# Shaping a nanobody against a DUF2203 protein

The target is a DUF2203 domain-containing protein from Vulgatibacter. Its site is mostly helical, with a hydrophobic patch bordered by acidic and basic side chains.

Target sequence: MRYFSIEEANRMVPFLQQTFERIRFRSMELARAGMLLSQQGDRSLPGTPIPEDLADGHRRLRLRRDHLLSKIQEAIDNLTEVGVVVKRGDGLVDFPSRRGDRQVMLCWSFGEPAVDHWHELDDDFEGRQAILRPASFQRAYVN

Starting binder, a 113-residue nanobody: DVQLQASGGGSVQAGGSLRLSCVASQNISNFYMMGWYRQVPGSQRERVALIYGDRTDYAGSVEGRFTISRDNAKNSIYLQMNNLKPEDSAVYYCRASSDSSYWGQGTQVTVSS

Predicted structure:
Amino acid sequence: MRYFSIEEANRMVPFLQQTFERIRFRSMELARAGMLLSQQGDRSLPGTPIPEDLADGHRRLRLRRDHLLSKIQEAIDNLTEVGVVVKRGDGLVDFPSRRGDRQVMLCWSFGEPAVDHWHELDDDFEGRQAILRPASFQRAYVN
Amino acid sequence: DVQLQASGGGSVQAGGSLRLSCVASQNISNFYMMGWYRQVPGSQRERVALIYGDRTDYAGSVEGRFTISRDNAKNSIYLQMNNLKPEDSAVYYCRASSDSSYWGQGTQVTVSS
Repeated sequence: MRYFSIEEANRMVPFLQQTFERIRFRSMELARAGMLLSQQGDRSLPGTPIPEDLADGHRRLRLRRDHLLSKIQEAIDNLTEVGVVVKRGDGLVDFPSRRGDRQVMLCWSFGEPAVDHWHELDDDFEGRQAILRPASFQRAYVN
Repeated sequence: DVQLQASGGGSVQAGGSLRLSCVASQNISNFYMMGWYRQVPGSQRERVALIYGDRTDYAGSVEGRFTISRDNAKNSIYLQMNNLKPEDSAVYYCRASSDSSYWGQGTQVTVSS
């Protein structure tokens, strides 16, 4: 399991901010594409093969919906690949960490300028606490 | 608009070494993850090595033989491949990721018995 130091988690914040800004915009566009597809009577799931005889405008809506969802999923998958835990698609994330010998989570929510909260493994965002003694947390790697 | 150019592939006898290079068209500090993947015809592309922050990860089949490294000044990552085996033969791709992933063109590695 990858454990983040506070410094490592904070280095991610600019990327997280950009990522969730883009997820927010794409989610709004995905909802609009879904509404327009519904107006066409189309209840297909994303990724369903597109019929060859679909009207051009209808086909473009399908492609746009599938593309938007794919980009959202790609962004989340990239974060997960480096050990970031995405708790909510609107930008609630945890970073596995340690405080002393105990495993904890560093916590960040979209809009926060830094990672400055943590919680126990069995707590969540609402049980999180401010980081008062940064030196008690996992140290950054030295390269 | 992000371009990655991989190079350094070639043919080598088993037990030999190669070094792959991947040069990005922009500052690689814009990505929080970069890495190398490989693909044998008829198979899915598989992860070989990742570099992210101060850390690296390797596939079990290459651990101890391959080393990924990064040079920010040259906007490049590298894959040093030692003790090559015939099963390492593949097309190797570099990848750079932020919210999106960008892929280089592959470079062929062929290891003969």

Every structure and outcome here is computed, and none comes from measurement. Residues are numbered sequentially along each chain, without an antibody numbering scheme. Each mutant is made from the baseline, the best design so far, and compared with it. The binder's three variable loops are called CDR1, CDR2 and CDR3.

## CDR2 and its neighboring loops

The first mutant has tryptophan in place of Ser29 in CDR1 and glutamine in place of Tyr52 in CDR2. Ser29 grazes target Phe15, while Tyr52 rests against target Arg2 and Val82. Owing to this pair, the predicted complex weakens greatly, and the baseline stays. No reliable pose emerges to show which substitution is responsible.

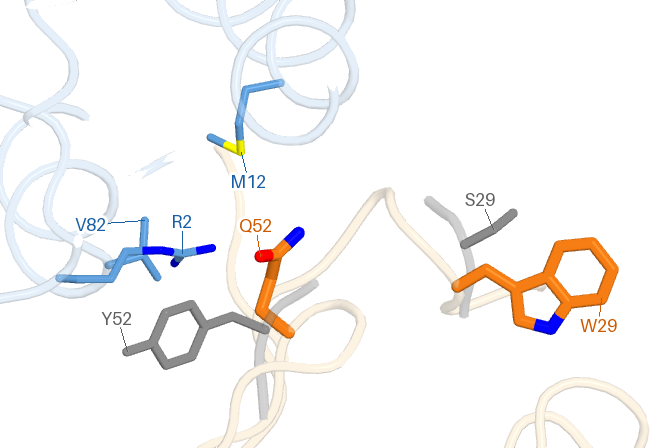
Gln52 and Trp29 overlaid on the baseline pose, with old side chains gray, new ones orange, and target Arg2, Met12 and Val82 blue. In every panel, a dashed line is a polar contact in that particular model; some don't hold up in repeat predictions, and the text doesn't count them.

Next, glutamine in place of Tyr52 comes with threonine in place of Ser98, a CDR3 residue whose backbone hydrogen-bonds to target Asn78. The binder is now predicted to bind more readily, and this mutant becomes the baseline. Gln52 keeps the Val82 contact and Thr98 the backbone bond, while binder Arg55 trades target Tyr3 and Tyr141 for Phe4 and Val82. Since glutamine is tolerated here, Trp29 looks the likelier cause of the earlier loss.

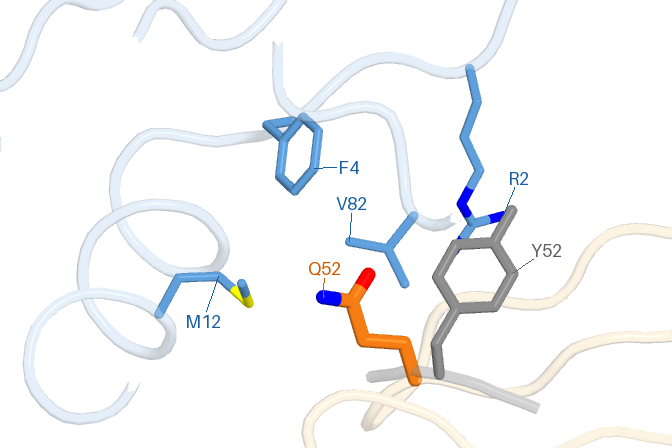
Glutamine in place of Tyr52, with target Arg2, Phe4 and Val82.

Arginine goes in place of Ser29, beside target Phe15, and isoleucine in place of Arg55, which also forms a salt bridge with target Glu8. If edited this way, the binder is predicted to bind far less strongly. Arg29 still only brushes Phe15. Ile55 lies against target Arg2 and Glu8 but loses the salt bridge and the Phe4 and Val82 contacts. Either substitution could be responsible.

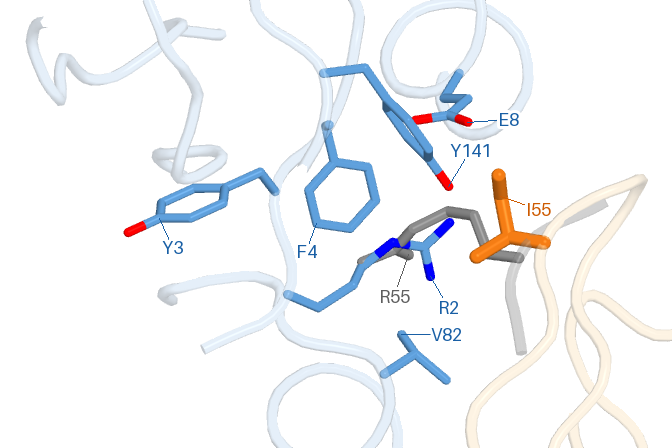
Isoleucine in place of Arg55, with target Arg2, Phe4, Glu8 and Val82.

Another mutant has glutamine in place of Thr56, whose backbone bonds to target Arg2, and glycine in place of CDR3's Ser97, which sits against target Asn78. Applied together, they are predicted to be highly detrimental to binding. The model cannot place the binder with confidence. Glycine may loosen the loop, though its effect is not isolated.

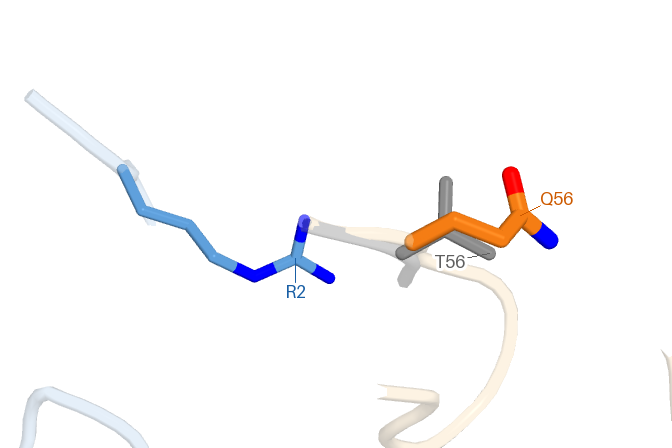
Gln56 overlaid on the baseline pose, with target Arg2.

## CDR3 and the helical face

Tyrosine returns in place of Gln52, next to target Val82, along with threonine in place of Asp99. This CDR3 aspartate touches target Thr19 and Ala75 and forms salt bridges with Arg22 and Arg26. The pair is expected to weaken binding sharply, and no dependable pose results. Tyrosine is compatible with the starting interface, so the missing negative charge is the stronger suspect.

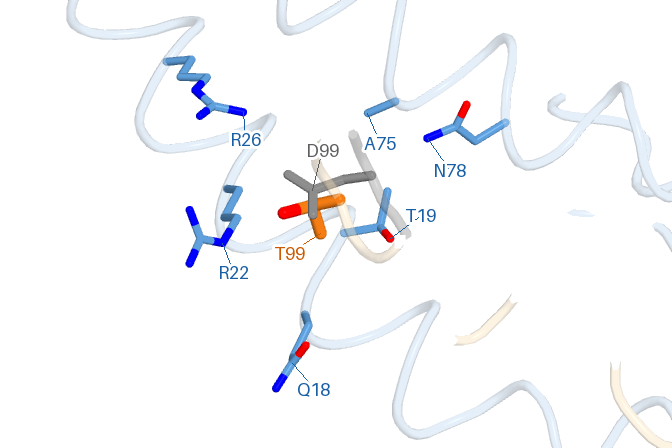
Threonine in place of Asp99, with target Thr19, Arg22 and Arg26.

Glutamine in place of Ser97 and alanine in place of Ser101 alter two neighbors of target Asn78. Ser101 hydrogen-bonds to it and, through its backbone, to target Glu74. Owing to these substitutions, the modelled complex becomes much weaker, and its geometry is uncertain. Crowding at position 97 or loss of the hydroxyl at 101 could be the cause.

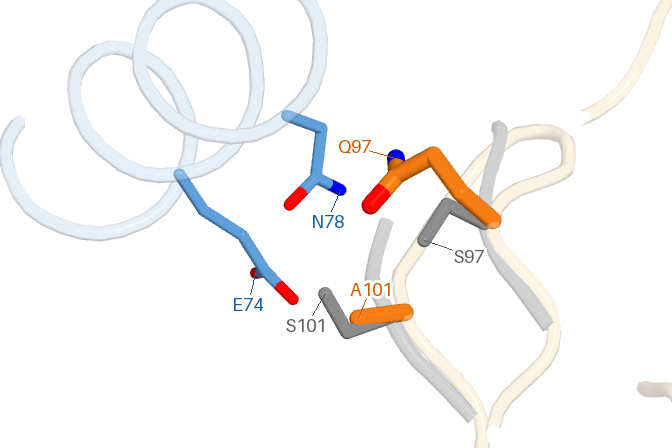
Gln97 and Ala101 overlaid on the baseline pose, with target Glu74 and Asn78.

Glycine goes in place of Ser100, which hydrogen-bonds to target Lys71 and, through its backbone, to Asn78. With this single change, the binder is predicted to bind far less readily and has no well-defined placement. Glycine removes a hydroxyl and frees the backbone, so it probably costs both a hydrogen bond and some order in the loop.

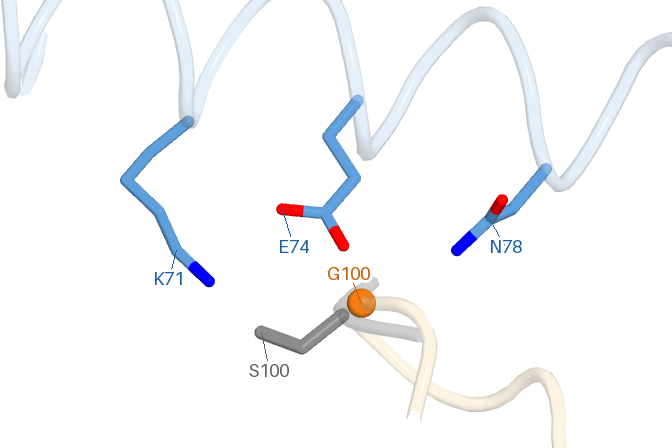
Gly100 overlaid on the baseline pose, with target Lys71, Glu74 and Asn78.

The next mutant adds two charges: glutamate in place of Gln52, against target Val82, and lysine in place of Ser101, by target Glu74 and Asn78. If it carries both, the binder is expected to bind much less strongly. No trustworthy pose is found. Lysine might seem a natural partner for Glu74, but the serine makes that contact through its backbone, and a long side chain may not fit.

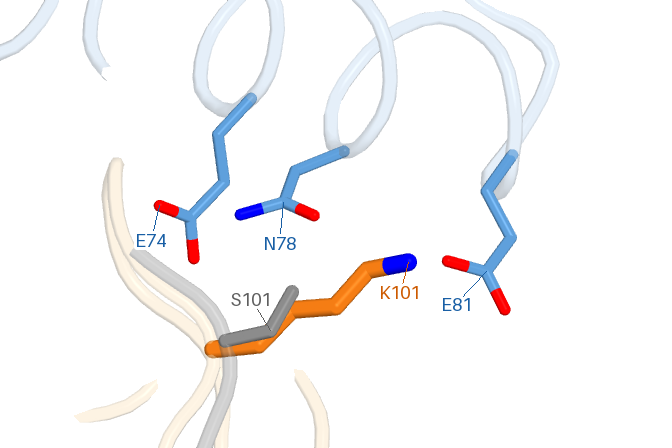
Lysine in place of Ser101, with target Glu74, Asn78 and Glu81.

Leucine in place of Tyr32 is paired with aspartate in place of Ser97. Both old residues touch target Asn78, and Tyr32, in CDR1, also covers Met12, Phe15 and Leu79. Applied to the baseline, the pair is predicted to be detrimental to binding. Leu32 gains target Val82 but loses Met12, while Asp97 sits near target Glu81, which loses its hydrogen bond to binder Tyr37. Shorter reach and charge repulsion may both contribute.

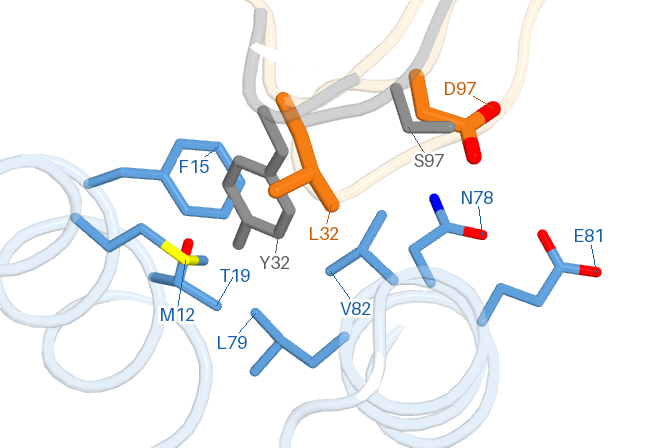
Leu32 and Asp97 in the binder, with target Met12, Phe15, Asn78 and Glu81.

Threonine goes in place of CDR2's Asp54, which skims target Arg11, and glutamate in place of Asp99, the partner of target Arg22 and Arg26. This combination is expected to weaken binding greatly. Thr54 remains peripheral. Glu99 keeps the Arg22 bridge and gains a backbone bond to target Asn78, but loses Arg26 and Ala75. Side-chain length may therefore matter as well as charge.

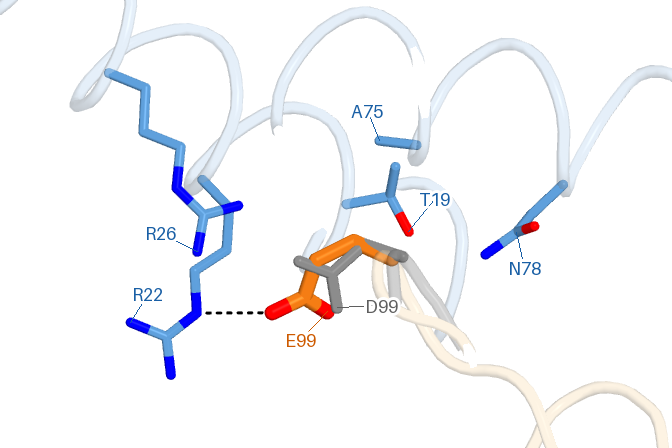
Glutamate in place of Asp99, with target Arg22, Arg26 and Ala75.

Tryptophan in place of Asp99 changes that doubly bridged residue alone. Owing to this substitution, the computed complex weakens drastically, leaving no convincing pose. A bulky, neutral ring cannot form salt bridges, and all three replacements are consistent with a preference for a short acid here.

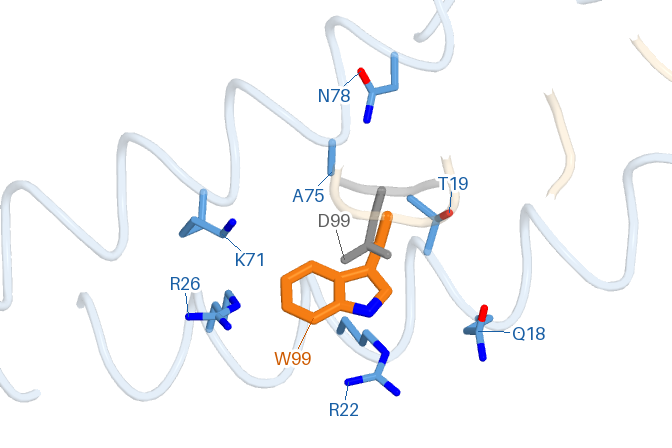
Tryptophan in place of Asp99, with target Thr19, Arg22, Arg26 and Ala75.

Threonine goes in place of Ser100, the residue bonded to target Lys71 and Asn78. The binder is now predicted to bind more readily, so Thr100 joins Gln52 and Thr98 in the baseline. The Lys71 bond survives, the backbone bond to Asn78 goes, and binder Thr98 gains contact with target Phe15. Unlike glycine, threonine keeps the hydroxyl and restricts the backbone, which may steady the loop.

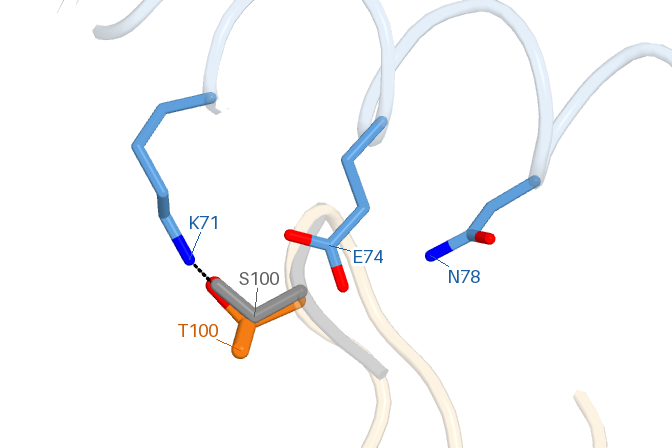
Threonine in place of Ser100, with target Lys71, Glu74 and Asn78.

## The hydrophobic patch and the rim

Glutamine in place of Ser29 and glutamate in place of Thr56 change residues that now lightly touch target Phe15 and Arg2, respectively. If so edited, the binder is predicted to bind about as strongly, and the baseline is retained. Both new side chains make only glancing contacts, which probably explains the indifference. Glu56 forms no salt bridge with Arg2.

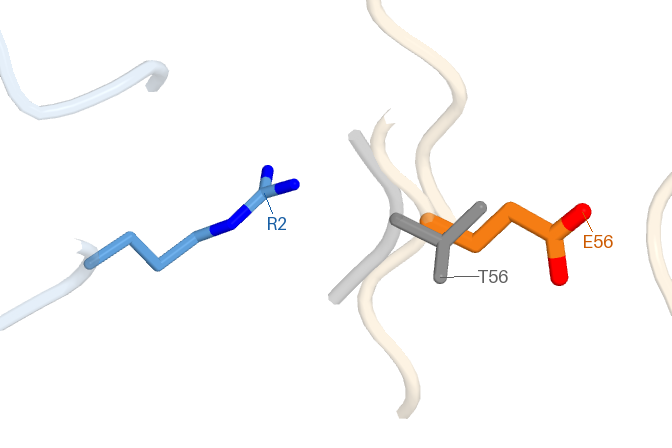
Glutamate in place of Thr56, with target Arg2.

In CDR1, lysine goes in place of Phe31 and glutamate in place of Tyr32. Phe31 grazes target Phe15, whereas Tyr32 spans target Met12, Phe15, Asn78, Leu79 and Val82 and bonds to the Leu79 backbone. Applied together, these substitutions are predicted to be severely detrimental to binding. No pose can be assigned reliably. Putting a charge against the hydrophobic patch is a plausible cause, although Lys31 may contribute.

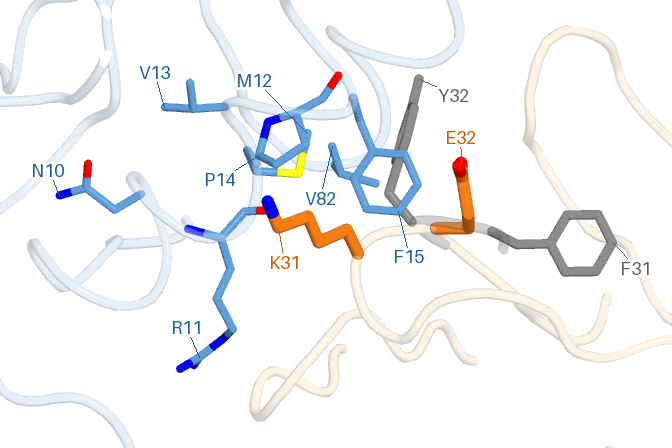
Glu32 and Lys31 overlaid on the baseline pose, with target Met12, Phe15 and Val82.

Leucine goes in place of Asp54, which has only faint contact with target Arg11 and Tyr141. The substitution is expected to weaken binding and is not kept. Leu54 settles against target Val142, while binder Thr98 loses target Phe15. The new contact may shift the binder at the expense of packing elsewhere.

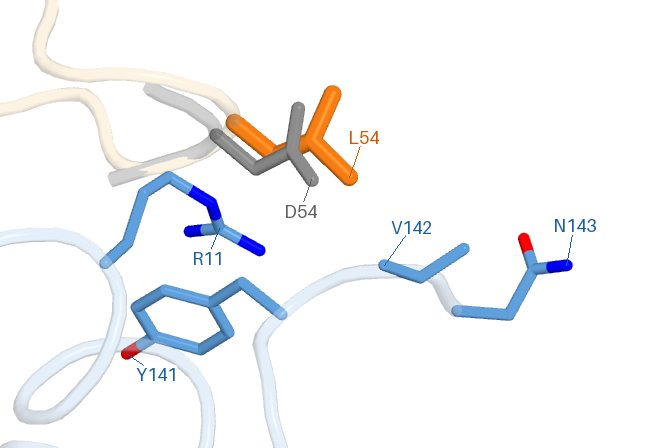
Leucine in place of Asp54, with target Arg11, Tyr141 and Val142.

Histidine in place of Arg55 comes with alanine in place of Ser97, which now just brushes target Asn78. Arg55 contacts target Phe4, Glu8 and Val82 but lies near the like charge of Arg2. Owing to the two substitutions, the predicted complex strengthens, and both enter the baseline. His55 rests against Arg2, binder Gln52 gains a hydrogen bond to it, and Ala97 stays marginal. Relief of repulsion may help, yet the Ile55 mutant also removes that charge and fares poorly. Histidine's shape or the accompanying substitutions could make the difference.

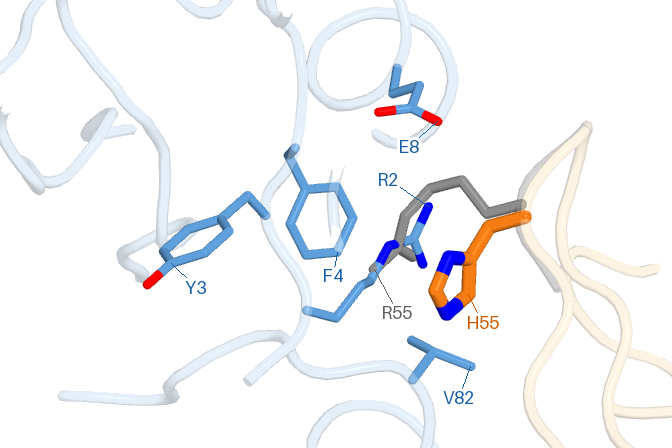
Histidine in place of Arg55, with target Arg2, Phe4 and Glu8.

## Around the target's Glu81

Lysine goes in place of CDR2's Leu50, which skims target Glu81 and Val82, and threonine in place of CDR3's Arg95, which bonds to target Asn78 and forms a salt bridge with Glu81. The binder is now predicted to bind less readily, so the baseline stands. Lys50 makes its own bridge to Glu81, but Thr95 has no lasting contact, and binder Tyr32 and Tyr37 lose their hydrogen bonds to the target. The new bridge apparently cannot replace the original network.

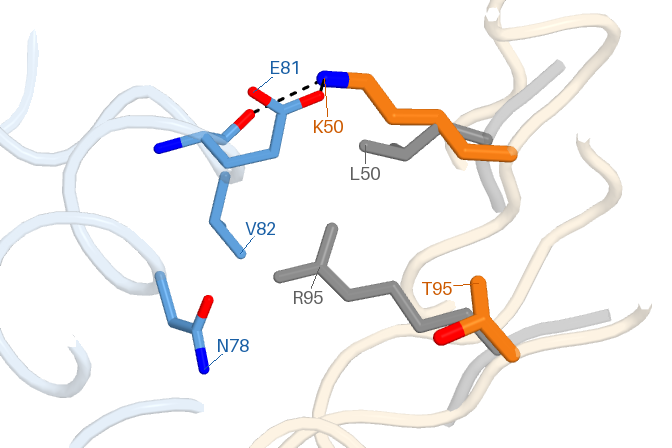
Lys50 and Thr95 in the binder, with target Asn78, Glu81 and Val82.

## The whole interface

The best design carries Gln52, His55, Ala97, Thr98 and Thr100. It is predicted to bind far better than the starting nanobody, with a confidently modelled interface.

Final sequence: DVQLQASGGGSVQAGGSLRLSCVASQNISNFYMMGWYRQVPGSQRERVALIQGDHTDYAGSVEGRFTISRDNAKNSIYLQMNNLKPEDSAVYYCRAATDTSYWGQGTQVTVSS

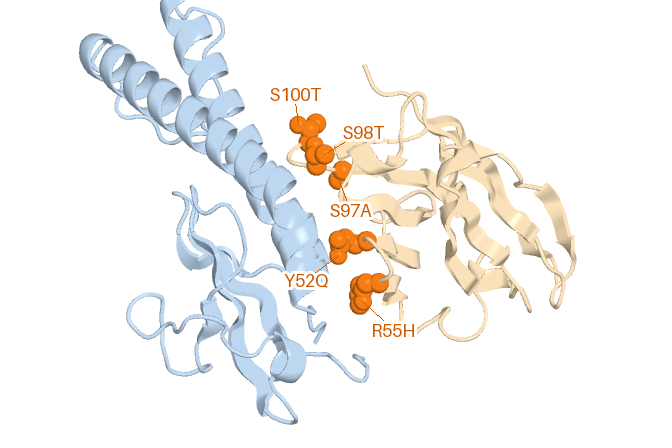
The final complex, with the target pale blue, the binder pale orange and side chains that differ from the start as orange spheres.

The predictions favor keeping an aromatic residue at binder position 32, where tyrosine covers target Met12, Phe15, Leu79 and Val82. They also favor surrounding target Glu81 with binder Arg95 and Met33 and the framework residues Tyr37 and Arg47.

In CDR3, they prefer aspartate at 99, facing target Arg22 and Arg26, and threonine at 100, facing Lys71. Thr100 is the only gain isolated by a single substitution. Small residues complete the loop around target Asn78: Ala97, Thr98 and Ser101. In CDR2, the favored combination sets the polar, largely uncharged Gln52 and His55 beside target Arg2.

The predictions most clearly disfavor tryptophan at binder position 99, glycine at 100 and, less severely, leucine at 54. Paired substitutions also suggest avoiding other replacements for Asp99, the loss of Arg95, a charge on the hydrophobic patch, and an acid beside the target's Glu81.